Mutations in a minibinder against an ATP-citrate synthase/succinyl-CoA ligase domain

The target is an ATP-citrate synthase/succinyl-CoA ligase C-terminal domain-containing protein from a marine sediment metagenome, possibly just one domain of it: MERKGRQIGVTYVELDGDIGIIASGAGAGLATMDILGQRLRPANFLETGGAITADLLYQVMDLVLQKKGLKAVFINLFGGINPIHEGAKGIVRYIEEYQPTIPIVAKVVGNRQEETKDILEKHGVRAVTEAATEKGVEQLISLLEQRT

The starting design is a 94-residue minibinder: SPRALRDAVRLYLKLRERVGPRIGSRDFAREVADVLHEDLRDHPDTTPSEAVEMARAIVSGFAMAGHVDLTFEERASLLGASTDEELFLALRRR

Modelled complex:
């Protein structure tokens, strides 16, 4: 997994939990791991760097969802100058092709966040635009509780 | 750098065990320096550039998670005058 992350241009660090993490930055990735880890068990750390594309996020989804026993995925997208709406197209392409059945929550904050939210929600991703990562984690917990 | 960020994850978690839910900026700067110094002794192949990358990631993560409040000047001072995008991410927490 970590070698495959390097091959596609992301940093993937395996952890021992069951909630997949995708983040668009090292600080956002560490903060997400920290905040989510207070209530859930992170399956990994992953940060994409600054060069978000549809192809990159498609490959990132493929990488993260390969872990056995994964219960959900949390995506933290920051869209300062990064084209997060293009990344969302890659997430959607993965979903259309593989139809994953586990909950996916995305925090979407920055430029074109409404467009990005709309793209993701049309394809079954729960998208939140609140800046506090805790709010996205609350949404993920709610979705996990609905599956029992 | 994948190696630097893998090590940053480990050090971040180590620091979280040592520090309560909130820390002042001066005490935080000391704790980051201490954990990095300890790690560099055990991993002598870590480059100076990698050590800076690790520090910047850890500082940004702690600030974004709400464990420390840093002014723009304090963050720049902690990282040797960095003003990059990660500093602006920390400011969104107010």
């Amino acid at each position: 997994m970590e070698r495959k992350g390097r091959q596609i241009g992301v940093t993937y660090v395996e952890l021992d939990g069951d909630i997949g993490i995708i983040a668009s930055g090292a600080g956002a990735g560490l903060a997400t791991m920290d905040i989510l880890g207070q209530r859930l068990r992170p399956a990994n750390f992953l940060e994409t760097g600054g060069a978000i594309t549809a192809d990159l996020l498609y490959q990132v989804m493929d990488l993260v969802l390969q872990k056995k026993g994964l219960k959900a995925v949390f995506i933290n997208l920051f869209g300062g100058i990064n084209p997060i709406h293009e990344g969302a197209k890659g997430i959607v392409r993965y979903i259309e092709e593989y139809q994953p059945t586990i909950p996916i929550v995305a925090k979407v904050v920055g430029n074109r966040q409404e467009e990005t939210k709309d793209i993701l929600e049309k394809h079954g991703v729960r998208a939140v635009t609140e800046a506090a990562t805790e709010k996205g984690v609350e949404q993920l917990i709610s979705l996990l509780e609905q599956r029992t | 750098s994948p190696r630097a960020l893998r090590d940053a994850v480990r050090l971040y978690l180590k620091l979280r065990e040592r520090v309560g839910p909130r820390i002042g900026s001066r005490d935080f700067a000391r704790e980051v320096a201490d954990v990095l110094h300890e790690d560099l002794r055990d991993h002598p192949d870590t480059t100076p550039s990698e050590a800076v990358e690790m520090a910047r990631a850890i500082v940004s993560g702690f600030a974004m998670a709400g464990h420390v409040d840093l002014t723009f000047e304090e963050r720049a001072s902690l990282l040797g005058a960095s003003t990059d995008e990660e500093l602006f991410l920390a400011l969104r927490r107010r």

The site combines the target's helical stretch from Ala26 to Gln38, strand residues including Thr11, Val13 and Phe45, and Glu2 and Arg6 near its N terminus. The binder meets it with helix 1 (Pro2 to Arg16), helix 3 (including Met64 and Ala65) and the loop residue His67. All mutations are in the binder. Every structure and binding effect here is computed, and none is measured.

1. The first mutant has lysine in place of both Ala57 and Ser60, helix 3 residues that only graze the target around Gly27. Predicted affinity falls sharply. Lys57 rests on the target's Ala26, while Lys60 remains marginal. Two long, positive side chains may suit this largely nonpolar patch poorly.

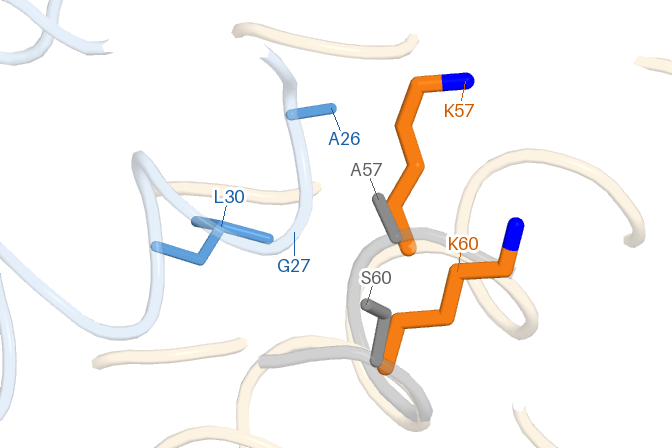
Lysines at binder positions 57 and 60 near the target's Ala26, Gly27 and Leu30, with old side chains gray, new ones orange and target residues blue. Here and below, any dashes link polar atoms that lie close in one sampled model; the text follows the consensus of the predictions, so the two can differ.

2. This mutant carries leucine in place of Pro2, valine in place of Leu5, asparagine in place of Arg6 and glycine in place of Ala57. Pro2 touches the target's Arg6, Leu5 its Thr11, Ala26 and Glu47, and the binder's Arg6 its Val13; Ala57 is peripheral. Predicted affinity is much lower. Leu2 meets the target's Glu2, Val5 reaches only Thr11 and Phe45, and Asn6 keeps Val13. The binder's Val9 also loses the target's Leu30, so looser packing may contribute, as may a helix-destabilizing glycine.

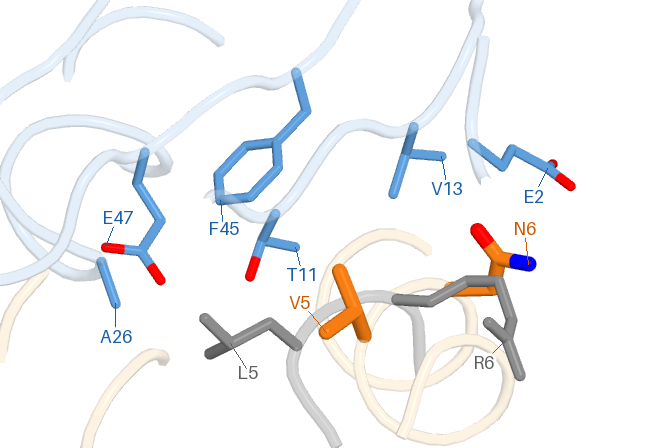
Valine at binder position 5 and asparagine at 6, with the target's Glu2, Thr11, Val13, Ala26, Phe45 and Glu47.

3. Next come tyrosine in place of Pro2, tryptophan in place of Val9, histidine in place of Ala57 and valine in place of Leu89. Val9 sits among the target's Val13, Leu30, Met33 and Phe45; Pro2 and Ala57 are at the margins, and Leu89 is off the interface. The combination is predicted to weaken binding greatly. Tyr2 hydrogen-bonds to the backbone of the target's Tyr12 and His57 meets Ala26, but Trp9 trades Val13 and Phe45 for Asp34. Tryptophan may be too large for the space valine fills.

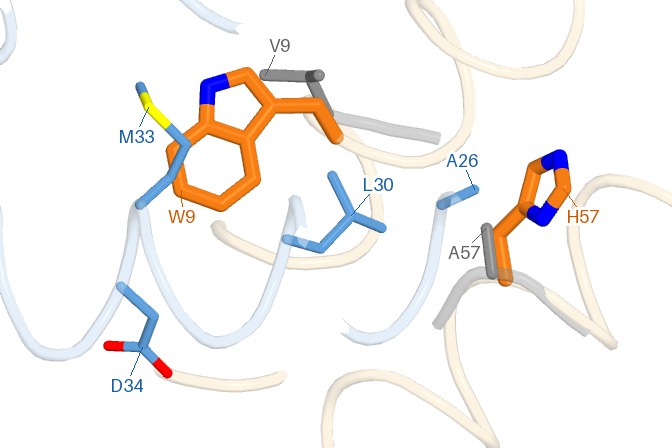
Tryptophan at binder position 9 and histidine at 57, with the old binder laid onto the new pose by the target's Ala26, Leu30, Met33 and Asp34.

4. Here the mutations are glycine in place of Leu5, glutamate in place of Arg6, lysine in place of Glu17 and aspartate in place of Ser60. Leu5 lies against the target's Thr11, Ala26 and Glu47, and the binder's Arg6 sits close to the like-charged target Arg6. Ser60 skims the target's Gly27, and Glu17 has no lasting contact. Predicted affinity rises, and all four carry into the best design so far. Glu6 forms a salt bridge with the target's Arg6 and keeps Val13, while Gly5 gives up most of leucine's packing. The binder's Ala57 settles on Ala26, and Met64 leaves Gly27. Charge pairing could help, but the gain cannot be assigned to one mutation.

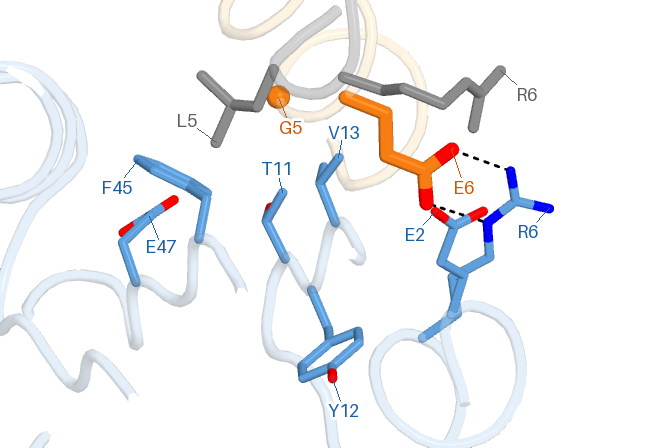
Glutamate at binder position 6 and glycine at 5, with the target's Glu2, Arg6, Thr11, Tyr12, Val13, Phe45 and Glu47.

5. With phenylalanine in place of Asp60 and serine in place of Ala65, the mutant alters a glancing contact with the target's Gly27 and a methyl group nestled against its Ala31, Asp34 and Ile35. The pair is computed to be strongly unfavorable. Phe60 covers the target's Gly27 and Ala28, the binder's Met64 loses Ala28, and Ser65 retains only Asp34. The ring may displace methionine, and the hydroxyl may suit a partly hydrophobic niche poorly.

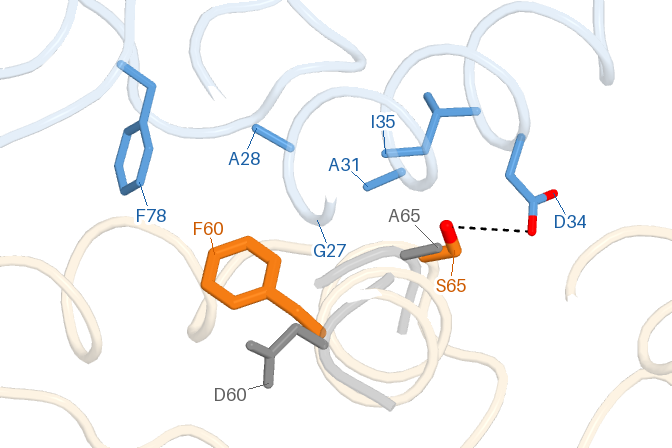
Serine at binder position 65 and phenylalanine at 60, with the target's Gly27, Ala28, Ala31, Asp34, Ile35 and Phe78.

6. Helix 3 receives histidine in place of Ala57, valine in place of Ile58, aspartate in place of Gly61 and arginine in place of Met64. Ala57 and Met64 rest on the target's Ala26 and Ala28, Ile58 brushes its Leu30, and Gly61 lightly faces Gly27, Leu30 and Ala31. Predicted affinity falls steeply. The mutant cannot be placed reliably on the target, so its contacts are unknown. Added bulk and charge may keep the helices apart.

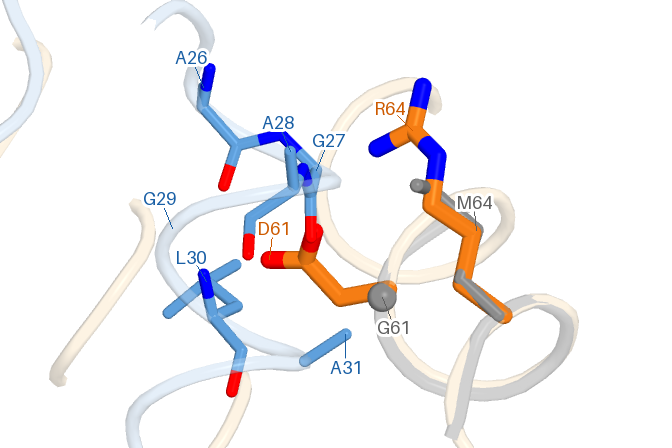
Arginine at binder position 64 and aspartate at 61, laid onto the earlier design's pose beside target residues Ala26 through Ala31.

7. Glutamine in place of Gly61 and isoleucine in place of Met64 change the face opposite the target's Gly27, Ala28, Leu30 and Ala31. Again predicted affinity is far lower, with no dependable model of the complex. Position 61 may have little room for a side chain, although both mutants that alter it also lose Met64.

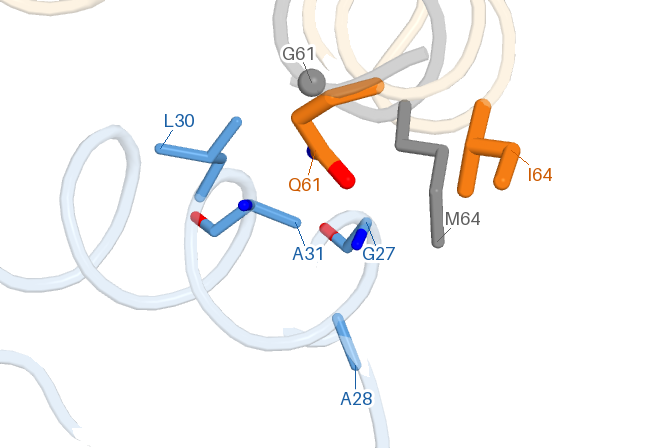
Glutamine at binder position 61 and isoleucine at 64, with the target's Gly27, Ala28, Leu30 and Ala31.

8. This mutant has histidine in place of Arg16, which forms a salt bridge with the target's Asp34, and glycine in place of the peripheral Asp60. The changes are predicted to weaken binding. His16 still hydrogen-bonds to Asp34, and Gly60 has no stable contact. Shorter and usually neutral, histidine probably complements the carboxylate less well, though glycine may share the cost.

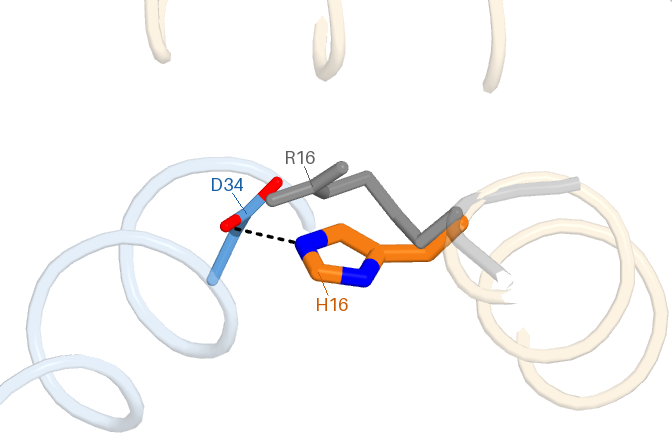
Histidine at binder position 16 with the target's Asp34.

9. Phenylalanine goes in place of Tyr12, Leu13 and Asp60, and leucine in place of Ala65. Tyr12 lies across the target's Leu30 and Met33 and hydrogen-bonds to Asp34; Leu13 touches Met33, Asp60 skims Gly27, and Ala65 fits against Ala31, Asp34 and Ile35. A large fall in predicted affinity follows, and the binding geometry becomes uncertain. Crowding and the missing hydroxyl are both plausible causes.

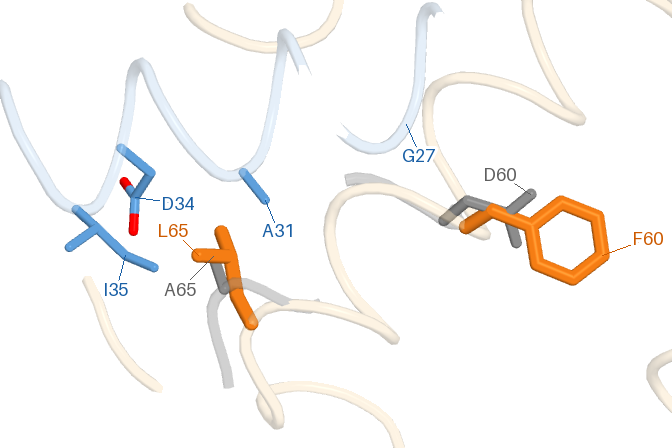
Leucine at binder position 65 and phenylalanine at 60, with the target's Gly27, Ala31, Asp34 and Ile35.

10. The mutations are arginine in place of Glu6, threonine in place of Ile23, glutamate in place of Asp60 and serine in place of Thr71. Glu6 engages the target's Arg6 and Val13, Asp60 grazes its Gly27, and the other two lie in loops off the interface. Predicted affinity is lower. The new arginine pairs with the target's Glu2 but leaves Val13, Glu60 rests on Gly27, and the binder's Val9 loses Leu30. Helix 1 may sit less snugly, or the loop changes may matter indirectly.

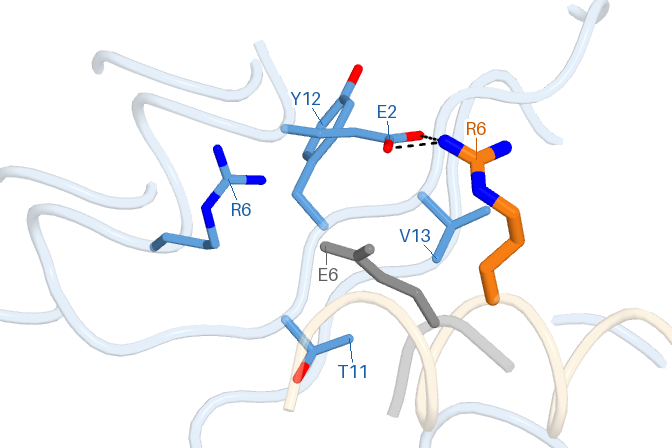
Arginine at binder position 6 with the target's Glu2, Arg6, Thr11, Tyr12 and Val13.

11. Aspartate in place of Glu6, serine in place of Tyr12, phenylalanine in place of Leu13 and alanine in place of Met64 together alter contacts with the target's Arg6, Val13, Ala28, Leu30, Met33 and Asp34. The set is computed to be highly unfavorable, and no trustworthy complex emerges. Shortening three contacting side chains probably removes too much of the interface.

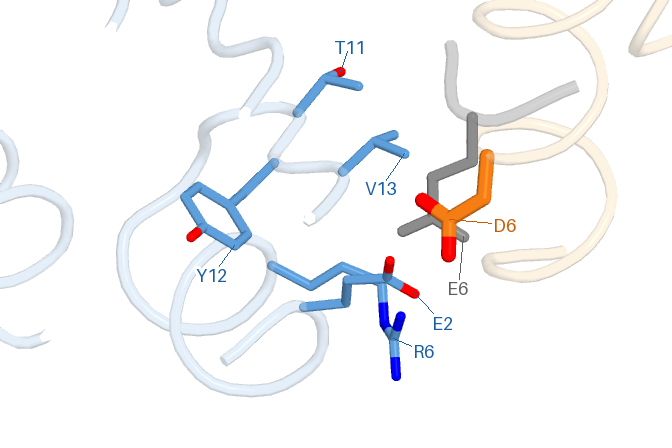
Aspartate at binder position 6 with the target's Glu2, Arg6, Thr11, Tyr12 and Val13.

12. This mutant combines phenylalanine in place of Tyr12, the hydrogen-bond partner of the target's Asp34, with glutamate in place of Ala57, which touches its Ala26. Predicted affinity falls. Phe12 keeps the packing against Leu30, Met33 and Asp34 but cannot make the hydrogen bond, while Glu57 approaches the target's negatively charged Glu47. Either could explain the loss.

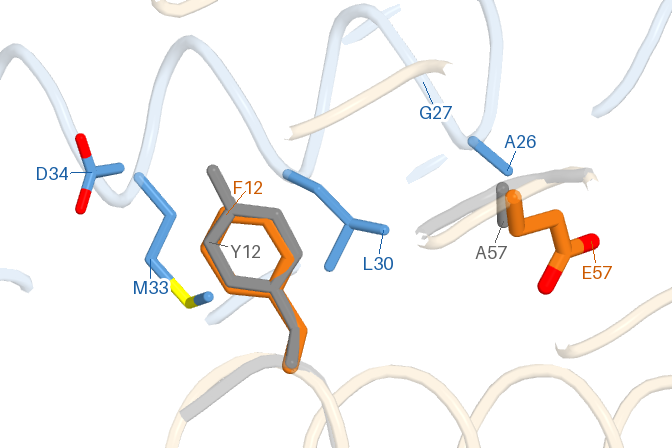
Phenylalanine at binder position 12 and glutamate at 57, with the target's Ala26, Gly27, Leu30, Met33 and Asp34.

13. Isoleucine goes in place of Asp60, beside the target's Gly27, and arginine in place of Ala65, against its Ala31, Asp34 and Ile35. These are predicted to weaken binding substantially. Ile60 leans on Gly27, and Arg65 gains a salt bridge to Asp34 and a hydrogen bond to Gln38 but loses Ala31. Close fit may matter more here than extra polar bonds, although position 60 changes too.

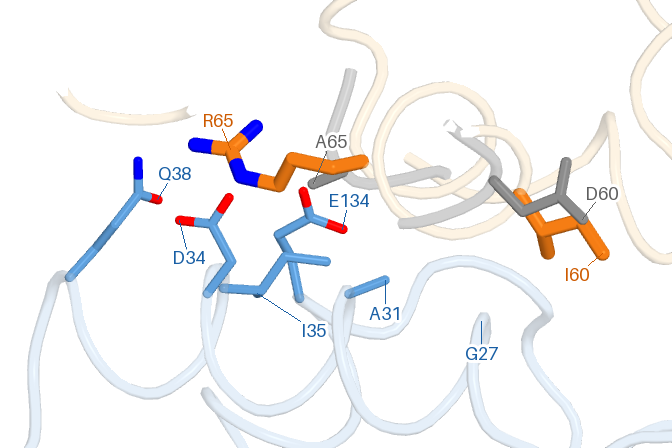
Arginine at binder position 65 and isoleucine at 60, with the target's Gly27, Ala31, Asp34, Ile35, Gln38 and Glu134.

14. The mutant has isoleucine in place of Pro2, which touches the target's Arg6, and threonine in place of Glu31, off the interface in helix 2. Predicted affinity is essentially unchanged, and neither is kept. Ile2 extends its contacts to the target's Gly9 and Val10, suggesting that extra packing at this edge adds little.

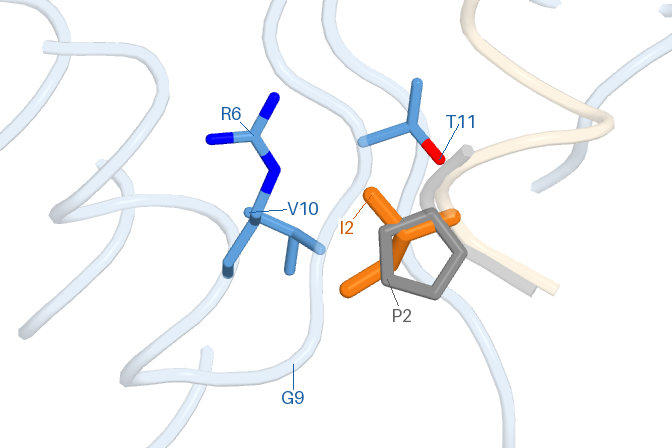
Isoleucine at binder position 2 with the target's Arg6, Gly9, Val10 and Thr11.

15. Alanine in place of Asp7 in helix 1 and phenylalanine in place of Arg75 in helix 4 replace residues with no persistent target contact. Predicted affinity is higher, and both join the best design so far. Neither new residue engages the target, so contacts do not explain the gain. An effect on the binder's own fold is possible, since alanine favors helices more than aspartate does.

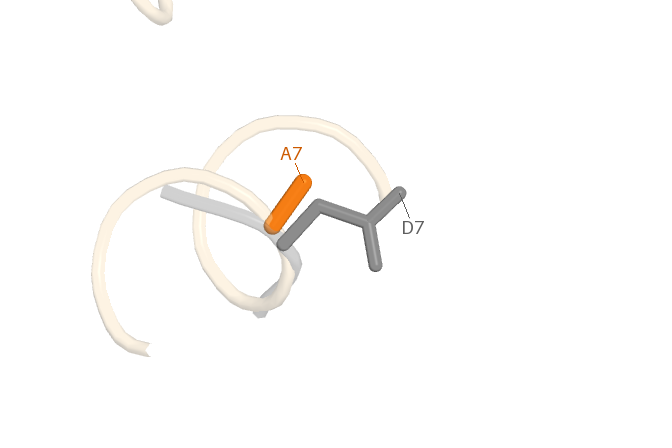
Alanine in place of the binder's Asp7, with no target residue near enough to draw.

16. Arginine in place of Glu6 and glutamate in place of Asp60 are tested together. Glu6 pairs with the target's Arg6 and touches Val13, but also lies near its like-charged Glu2; Asp60 skims Gly27. Predicted affinity stays about level, and neither is retained. The arginine keeps Val13 while approaching the target's Arg6, and Glu60 stays marginal. With both charges nearby on the target, the salt bridge appears dispensable, which cautions against crediting it for the gain in mutant 4.

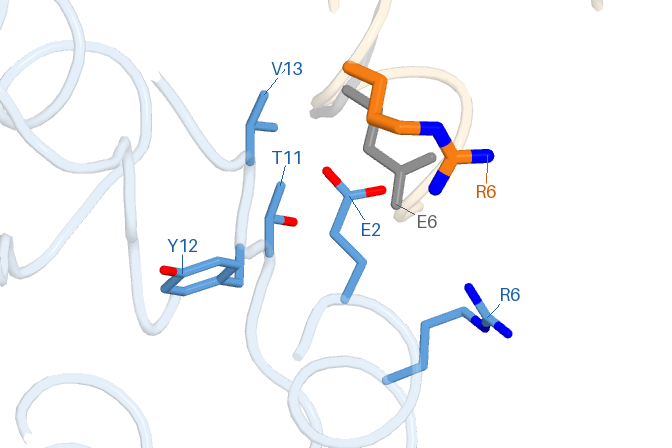
Arginine at binder position 6 with the target's Glu2, Arg6, Thr11, Tyr12 and Val13.

The best design overall is mutant 15, which carries Gly5, Glu6, Ala7, Lys17, Asp60 and Phe75. It has a confidently modelled interface and higher predicted affinity than the start: SPRAGEAAVRLYLKLRKRVGPRIGSRDFAREVADVLHEDLRDHPDTTPSEAVEMARAIVDGFAMAGHVDLTFEEFASLLGASTDEELFLALRRR

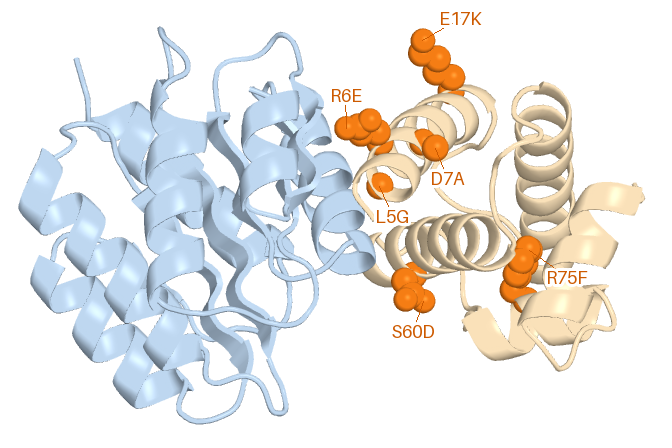
The final complex, with the target pale blue, the binder pale orange and side chains that differ from the start as orange spheres.

Because every mutant combines mutations, preferences at single positions are inferences. The predictions favor a compact hydrophobic residue at binder position 9, where valine meets the target's Val13, Leu30, Met33 and Phase-free hydrophobic neighbor Phe45, with Leu13 alongside on Met33. They also favor surrounding the target's Asp34 with polar partners: the binder's Tyr12 hydroxyl, Arg16 charge and His67 hydrogen bond.

On helix 3, they favor small residues at 57, 61 and 65, allowing close approach to the target's Ala26, Gly27 and Ala31, with Met64 covering Ala28. Aspartate or glutamate serves at binder position 60, and the edge positions 2 and 6 allow some variation. The changes to avoid are bulk at binder position 9, large or positive side chains on helix 3 facing the target, acid near the target's Glu47, and loss of the bonds to its Asp34.